The target was a bacterial arsenate reductase: MGLKIYHNPRCSKSRQALVILTEAGVDFDIVEYLKTGLSIGELEDLATKIGGDVRAMMRAGEGIYKELQLENESDDTALIKAMAENPILLERPLVSDGKMALVCRPPELAERFFD

The starting nanobody, numbered sequentially like the target, was: QVQLQESGGGLVQAGGSLRLSCAASGNIDDHTIFGWYRQAPGKERELVASIFSGGYTYYADSVKGRFTISRDNAKNTVYLQMNSLKPEDTAVYYCAARIIRVTDGGYVRVPPPPYWGQGTQVTVSS

In silico complex, binder last:
């Protein structure tokens, strides 16, 4: 599994992380998840790589998060399903490789994937 | 294959303005990432500004508010408008292009090494 950035072009921090990776000269893929969507399996893989805490990769400030009352949801499977149906819920930028995933806020955390 | 040709460099007094142009030809599309880099004598080449798909931009802190990158897709030309120039902006400026591959799965394969232009000298006198 190669290096990936889950990217939202409208987000300045996402663009900053993208610059960090491109300037490092490493091979990586850009996942524009708002265009492609994210499958349940992909989200489960990310949750594992980020350390098992699904909420660590969610944007709690999104209106849909409150609308669906996700702060009260105790089932990680339900959280993953909500993210698959509402990709805006993914916190970005998120960088992953074959072993780990990290929300890169601040963007400089992307440097941990090449050193 | 991509070819890049910069123009618009020159000598200017501090506080002045220049507009650099980069004419791009070859396998260019709307997803191509363009950047302006600069290299002062004895220093490493540094990214100044980038323009991404959809027209989204990035600027180095040292040039924010003074430089503007833009793209004319009809002419495949990228511009760098440089205002309020300082002696510290003196460098050879390079245009760079990164060709992006989009897979059938919707992932974007990030590119081979960039294509580089030949560079254009910008000299800002105090």
């Amino acid at each position: 599994m190669g290096l990936k950035i889950y990217h939202n072009p409208r987000c300045s921090k996402s663009r900053q992380a993208l610059v960090i990776l491109t300037e490092a000269g490493v091979d990586f893929d850009i996942v524009e998840y708002l265009k492609t969507g994210l499958s349940i399996g992909e989200l489960e893989d990310l949750a594992t790589k980020i350390g098992g805490d699904v909420r660590a990769m969610m944007r709690a400030g999104e209106g849909i998060y409150k609308e669906l009352q996700l702060e009260n949801e105790s089932d990680d499977t339900a959280l993953i399903k909500a993210m698959a149906e509402n990709p805006i819920l993914l916190e970005r930028p998120l960088v992953s490789d074959g072993k780990m995933a990290l929300v890169c806020r601040p963007p400089e955390l992307a440097e941990r994937f090449f050193d | 294959q991509v070819q890049l040709q910069e123009s618009g460099g020159g000598l200017v007094q501090a506080g002045g303005s220049l507009r650099l142009s980069c004419a791009a030809s070859g396998n260019i599309d709307d997803h191509t990432i363009f950047g302006w880099y600069r290299q002062a004598p004895g220093k490493e080449r540094e990214l100044v500004a980038s323009i991404f798909s959809g027209g989204y931009t990035y600027y180095a802190d040292s040039v924010k508010g003074r430089f503007t990158i833009s793209r004319d897709n009809a002419k495949n030309t990228v511009y760098l408008q440089m205002n309020s120039l300082k002696p510290e902006d003196t460098a050879v400026y390079y245009c760079a292009a990164r060709i992006i591959r989009v897979t059938d799965g919707g992932y974007v394969r990030v590119p081979p090494p960039p294509y580089w232009g030949q560079g254009t000298q910008v000299t800002v006198s105090s």

All structures and binding outcomes below were predicted by computation, and none was measured.

The first step combined Phe52→Tyr, Tyr58→Asn and Pro112→Ala, and the predicted outcome was a strongly destabilized complex. In the starting design, which remained the reference, Phe52 lay against Leu18 and Val19 of a target helix, Tyr58 also covered Val19, and Pro112 made no lasting contact. The variant could not be placed reliably, leaving the cause unresolved.

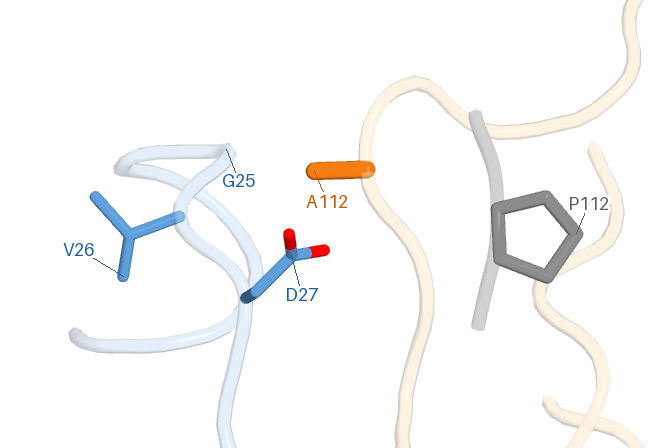
Pro112→Ala near target Gly25, Val26 and Asp27, with the old side chain gray, the new one orange and the target's residues blue. The close-ups each come from a single predicted structure, whose polar contacts are dashed; the text counts only contacts that most of the models share.

The CDR2 mutations Tyr56→Ser, Thr57→Lys and Tyr58→Ser seemed to diminish predicted affinity greatly. Tyr56 had rested on target Pro9, Arg10 and Arg15 and hydrogen-bonded to Arg10, while the Thr57 backbone bonded to Arg15. No dependable pose emerged, but replacing two aromatic rings with serines plausibly removed too much packing surface.

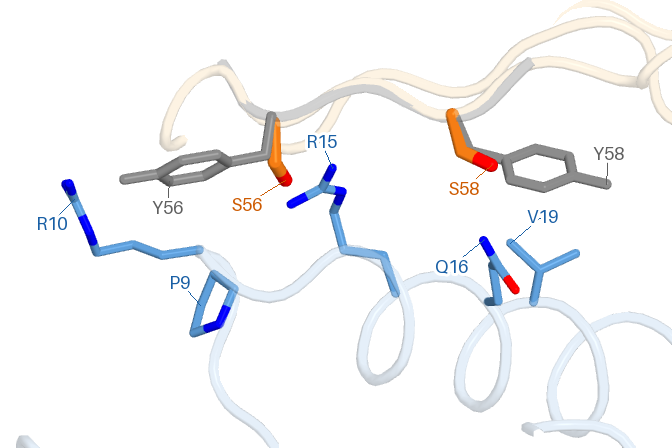
Tyr56→Ser and Tyr58→Ser laid onto the earlier pose, near target Pro9, Arg10, Arg15 and Val19.

Next came Phe52→Tyr, Tyr56→Phe and Tyr107→Ile, which hurt modelled binding. In CDR3, Tyr107 had contacted target Lys4 and Val31 and hydrogen-bonded to Glu42. The mutations removed hydroxyls at positions 56 and 107, but the pose was too uncertain to show whether that mattered.

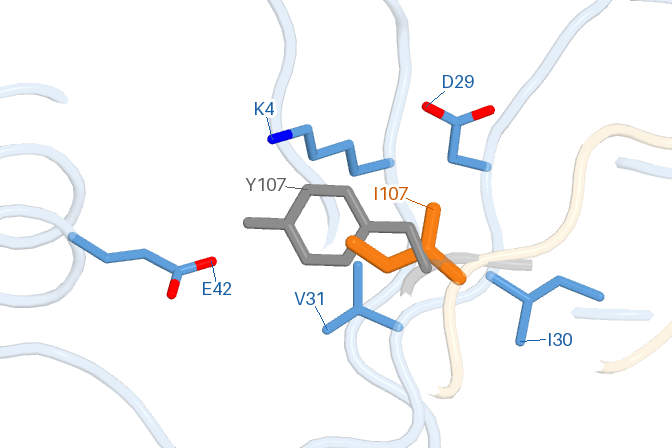
Tyr107→Ile near target Lys4, Val31 and Glu42.

Tyr56→Phe and Tyr107→Ile, joined instead by Pro112→Ala, were predicted to come out far ahead, and became the reference. Phe56 left target Pro9 and Arg10 to lie on Arg15 and Val19. Ile107 gave up Lys4 and Glu42 and settled on Asp29 and Val31 of a target strand. Ala112 met target Val26 and Asp27 and formed a backbone hydrogen bond to Asp27, plausibly helped by the amide hydrogen that proline lacks. Binder Arg98 also gained a bond to the target's Val26 backbone, although other polar contacts disappeared. Each mutation had appeared in a losing variant, so the gain seemed to depend on the combination.

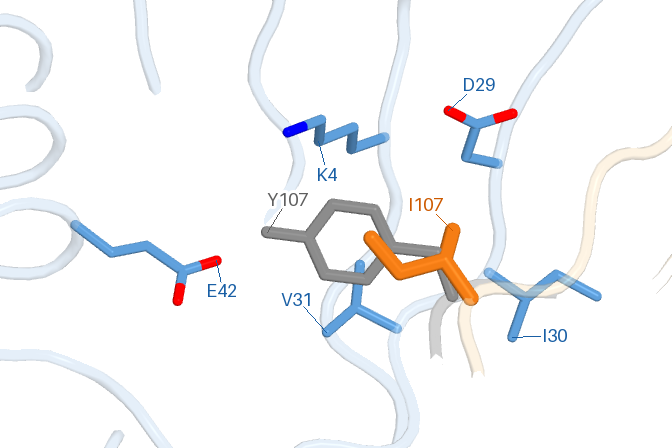
Tyr107→Ile with target Lys4, Asp29, Val31 and Glu42.

In this binder, Thr32→Asp boosted predicted binding substantially and was carried forward. Neither residue at this CDR1 position touched the target consistently, so the contacts did not explain the gain.

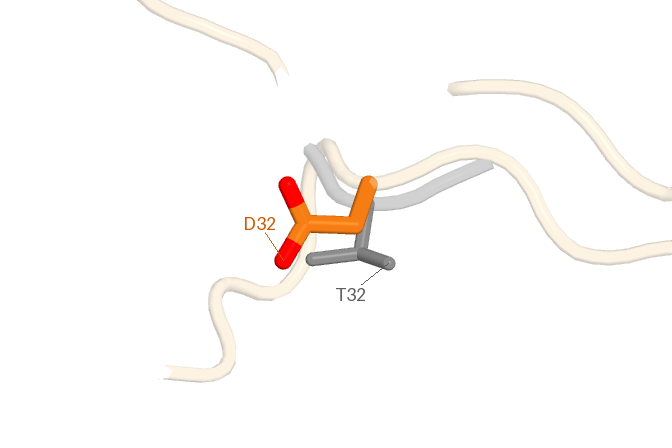
Thr32→Asp, with no target residue close enough to be drawn.

With Ala112→Glu, computed affinity fell far below the reference. The variant had no trustworthy pose. Alanine had fitted against target Val26 and Asp27, where a longer, negatively charged side chain could have been both crowded and repelled.

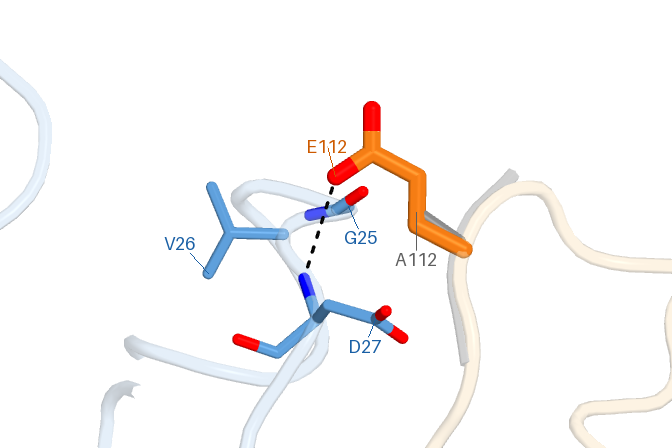
Ala112→Glu near target Gly25, Val26 and Asp27.

Phe52→Tyr, Val108→Asn and Ala112→Gln together were predicted to destabilize the complex severely. Tyr52 kept the contacts with target Leu18, Val19 and Thr22, but the pose shifted. Val108 had packed against target Ile30 and paired with its backbone, whereas Asn108 only grazed the strand, and Gln112 lost its hold on Val26 and Asp27. These losses made the CDR3 mutations the likelier cause.

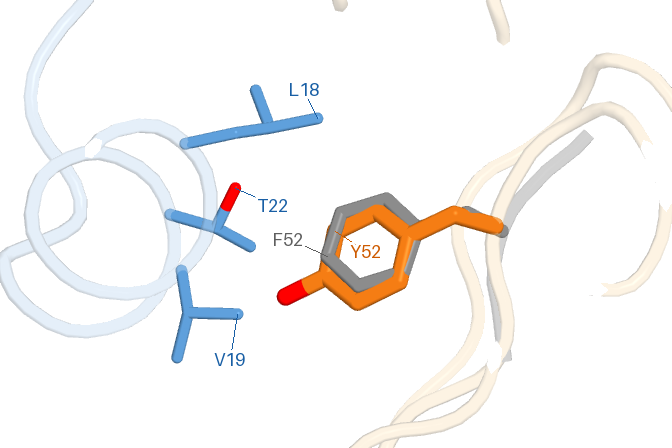
Phe52→Tyr with target Leu18, Val19 and Thr22.

Phe52→Leu alone appeared to weaken modelled affinity sharply. Leucine kept target Leu18 and Val19 but traded Thr22 for Arg15, and binder Phe56 moved from Val19 to Pro9. Hydrophobicity was apparently insufficient here, and a broad ring probably covered the helix better.

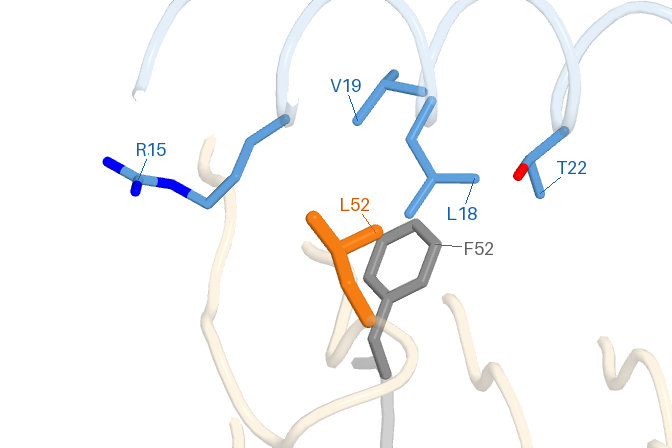
Phe52→Leu with target Arg15, Leu18, Val19 and Thr22.

The following step, Phe52→Tyr with Pro111→Gly and Pro113→Tyr, left predicted binding about the same and was not retained. Tyr52 added a hydrogen bond to target Thr22, and framework Tyr37 regained one to target Glu23. The prolines had only skimmed the target, but binder Arg98 now lost its contacts with Gly25 and Val26. Gains on the helix may have offset losses on the adjoining loop.

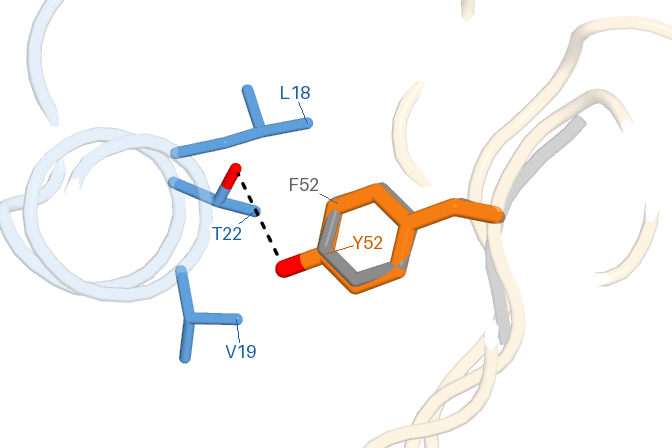
Phe52→Tyr beside target Leu18, Val19 and Thr22.

Tyr58→Phe was computed to finish level with the reference, which kept its tyrosine. Both rings rested on target Val19, suggesting that the hydroxyl contributed little.

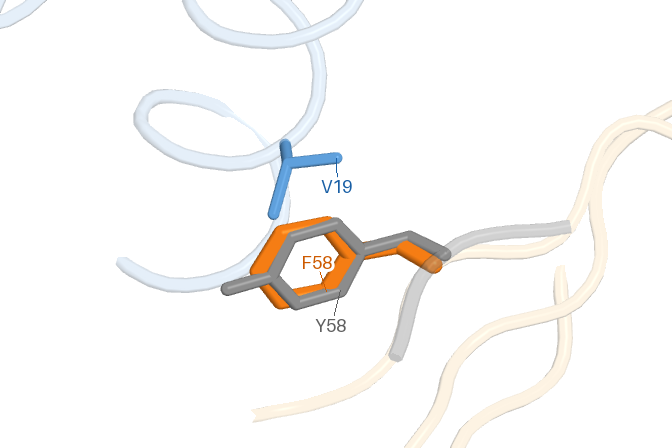
Tyr58→Phe with target Val19.

Ile33→Val, Arg98→Gln and Pro111→Val greatly reduced predicted binding. Ile33 and Pro111 had been marginal contacts, whereas Arg98 had lain on target Gly25 and hydrogen-bonded to the backbone of Thr22 and Val26. The shorter, neutral glutamine may have been unable to bridge these sites, although the lack of a reliable pose left this uncertain.

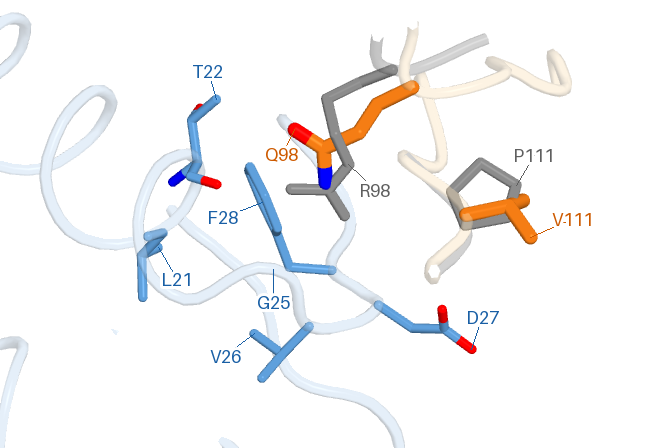
Arg98→Gln and Pro111→Val near target Thr22, Gly25, Val26 and Asp27.

For Phe52→Tyr, Gly105→Ser and Val108→Ile, modelled affinity improved, and the variant became the reference. Tyr52 covered the same three helix residues as phenylalanine, and Ser105, like glycine, only brushed target Thr36. Ile108 preserved the packing and backbone pairing with target Ile30 and also reached Glu32. The larger β-branched side chain suited strand pairing, but its contribution was not isolated.

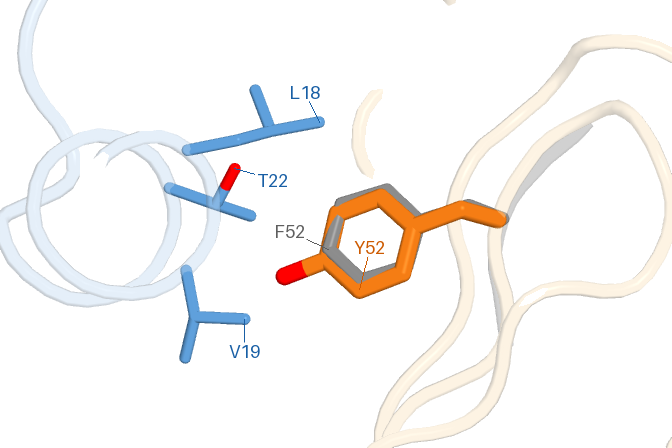
Phe52→Tyr against target Leu18, Val19 and Thr22.

The predicted outcome of Phe56→Tyr, Pro111→Gly and Ala112→Pro was a far less stable complex. Tyr56 contacted target Pro9 and Arg15 but left Val19, and binder Tyr52 lost Thr22. Gly111 remained peripheral, while Pro112 lost the Val26 contact and the backbone bond to Asp27. Two of these mutations reversed earlier changes, supporting the value of Phe56 and Ala112 without separating them.

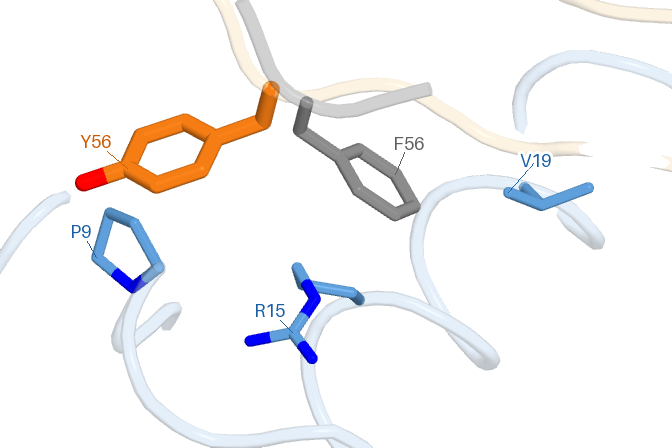
Phe56→Tyr with target Pro9, Arg15 and Val19.

Tyr52→Arg, Tyr58→Leu and Arg98→Gln seemed to diminish computed affinity. Arg52 abandoned the helix for a salt bridge with target Glu32, and Leu58 spread over Arg15, Leu18 and Val19, while binder Phe56 lost its helix contacts. Gln98 made neither of arginine's bonds to the target backbone, and framework Glu46 came close to the like-charged target Glu23. The new salt bridge evidently did not compensate.

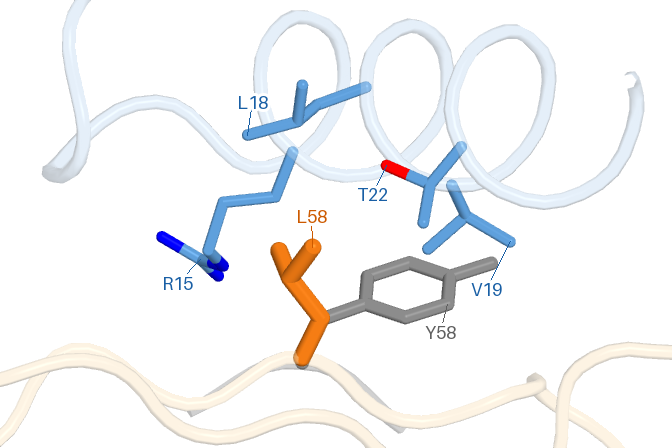
Tyr58→Leu, with the old binder laid onto the new pose, near target Arg15, Leu18, Val19 and Thr22.

Another step introduced Ser53→Met, Ile100→Thr and Thr103→Asn, which helped predicted binding and became the reference. Ser53 had made no stable contact, but the longer, nonpolar methionine reached target Ile30. Positions 100 and 103 stayed out of steady contact, and binder Ile108 lost target Glu32. Met53 offered the most direct explanation, though it was not tried alone.

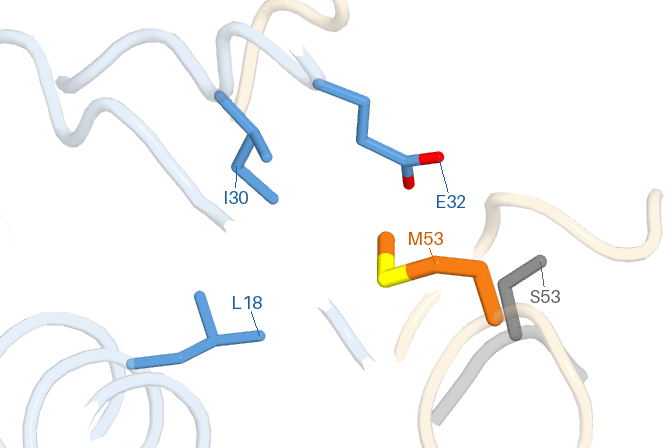
Ser53→Met near target Leu18, Ile30 and Glu32.

Tyr52→Phe, Ile107→Leu and Val110→Gly were predicted to fall far behind the reference. Phe52 kept the helix contacts, while Leu107 held target Val31 but lost Asp29. Gly110 still paired with the backbone of target Phe28 but lacked valine's packing on Phe28 and Ile30. Binder Arg98 and Ala112 both lost target Val26, although Arg98 gained a salt bridge to Glu23. Backbone pairing with less side-chain support was probably inadequate.

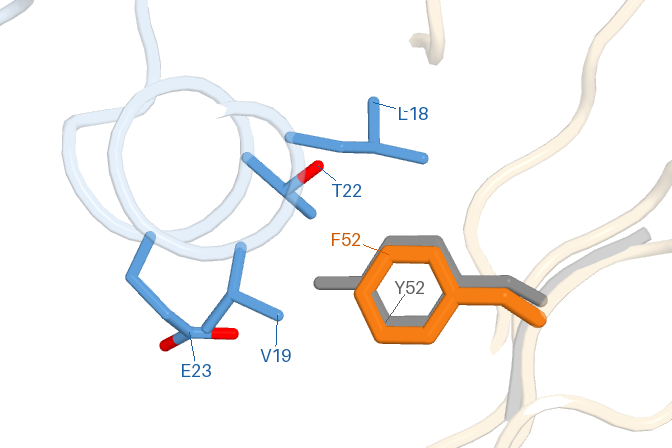
Tyr52→Phe with target Leu18, Val19, Thr22 and Glu23.

The best design overall carried Thr32→Asp, Phe52→Tyr, Ser53→Met, Tyr56→Phe, Ile100→Thr, Thr103→Asn, Gly105→Ser, Tyr107→Ile, Val108→Ile and Pro112→Ala. It had a confidently modelled interface and was predicted to bind far better than the start.

Its sequence was: QVQLQESGGGLVQAGGSLRLSCAASGNIDDHDIFGWYRQAPGKERELVASIYMGGFTYYADSVKGRFTISRDNAKNTVYLQMNSLKPEDTAVYYCAARITRVNDSGIIRVPAPPYWGQGTQVTVSS

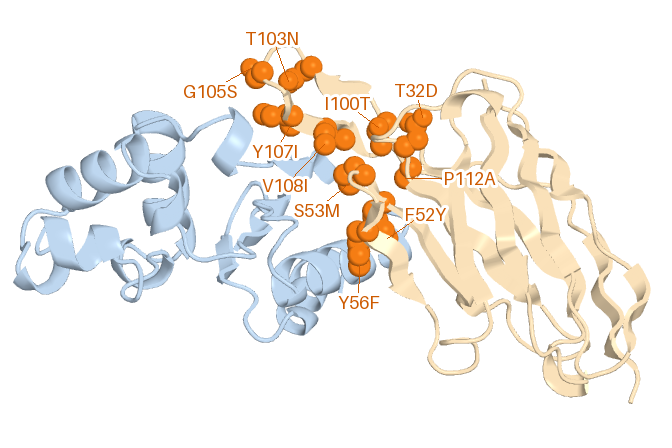
The final complex, with the target pale blue, the binder pale orange and side chains that differ from the start as orange spheres.

The predictions favored a binder that covered both the target's helix and its neighboring strand. Over helix residues Arg15, Leu18, Val19 and Thr22, they favored aromatic rings in CDR2: tyrosine or phenylalanine at 52 and 58, and phenylalanine at 56. Framework Tyr37 and Leu47 met target Glu23. Along target Phe28 to Val31, they favored backbone pairing through binder positions 108 and 110, supported by the β-branched, nonpolar Ile107, Ile108 and Val110. Binder Met53 added packing on Ile30, and Arg109 formed a salt bridge with Asp29.

At the target's connecting loop, the preferred residues were Arg98, bonded to the target backbone, and a small Ala112 with its amide free. Asp32 was also favored, for reasons the contacts did not reveal. The clearest choices to avoid were leucine at 52 and glutamate at 112. On the weaker evidence of combined mutations, the predictions also disfavored small polar residues at 56 and 58, arginine at 52, glutamine at 98, asparagine at 108, glycine at 110, and glutamine or proline at 112.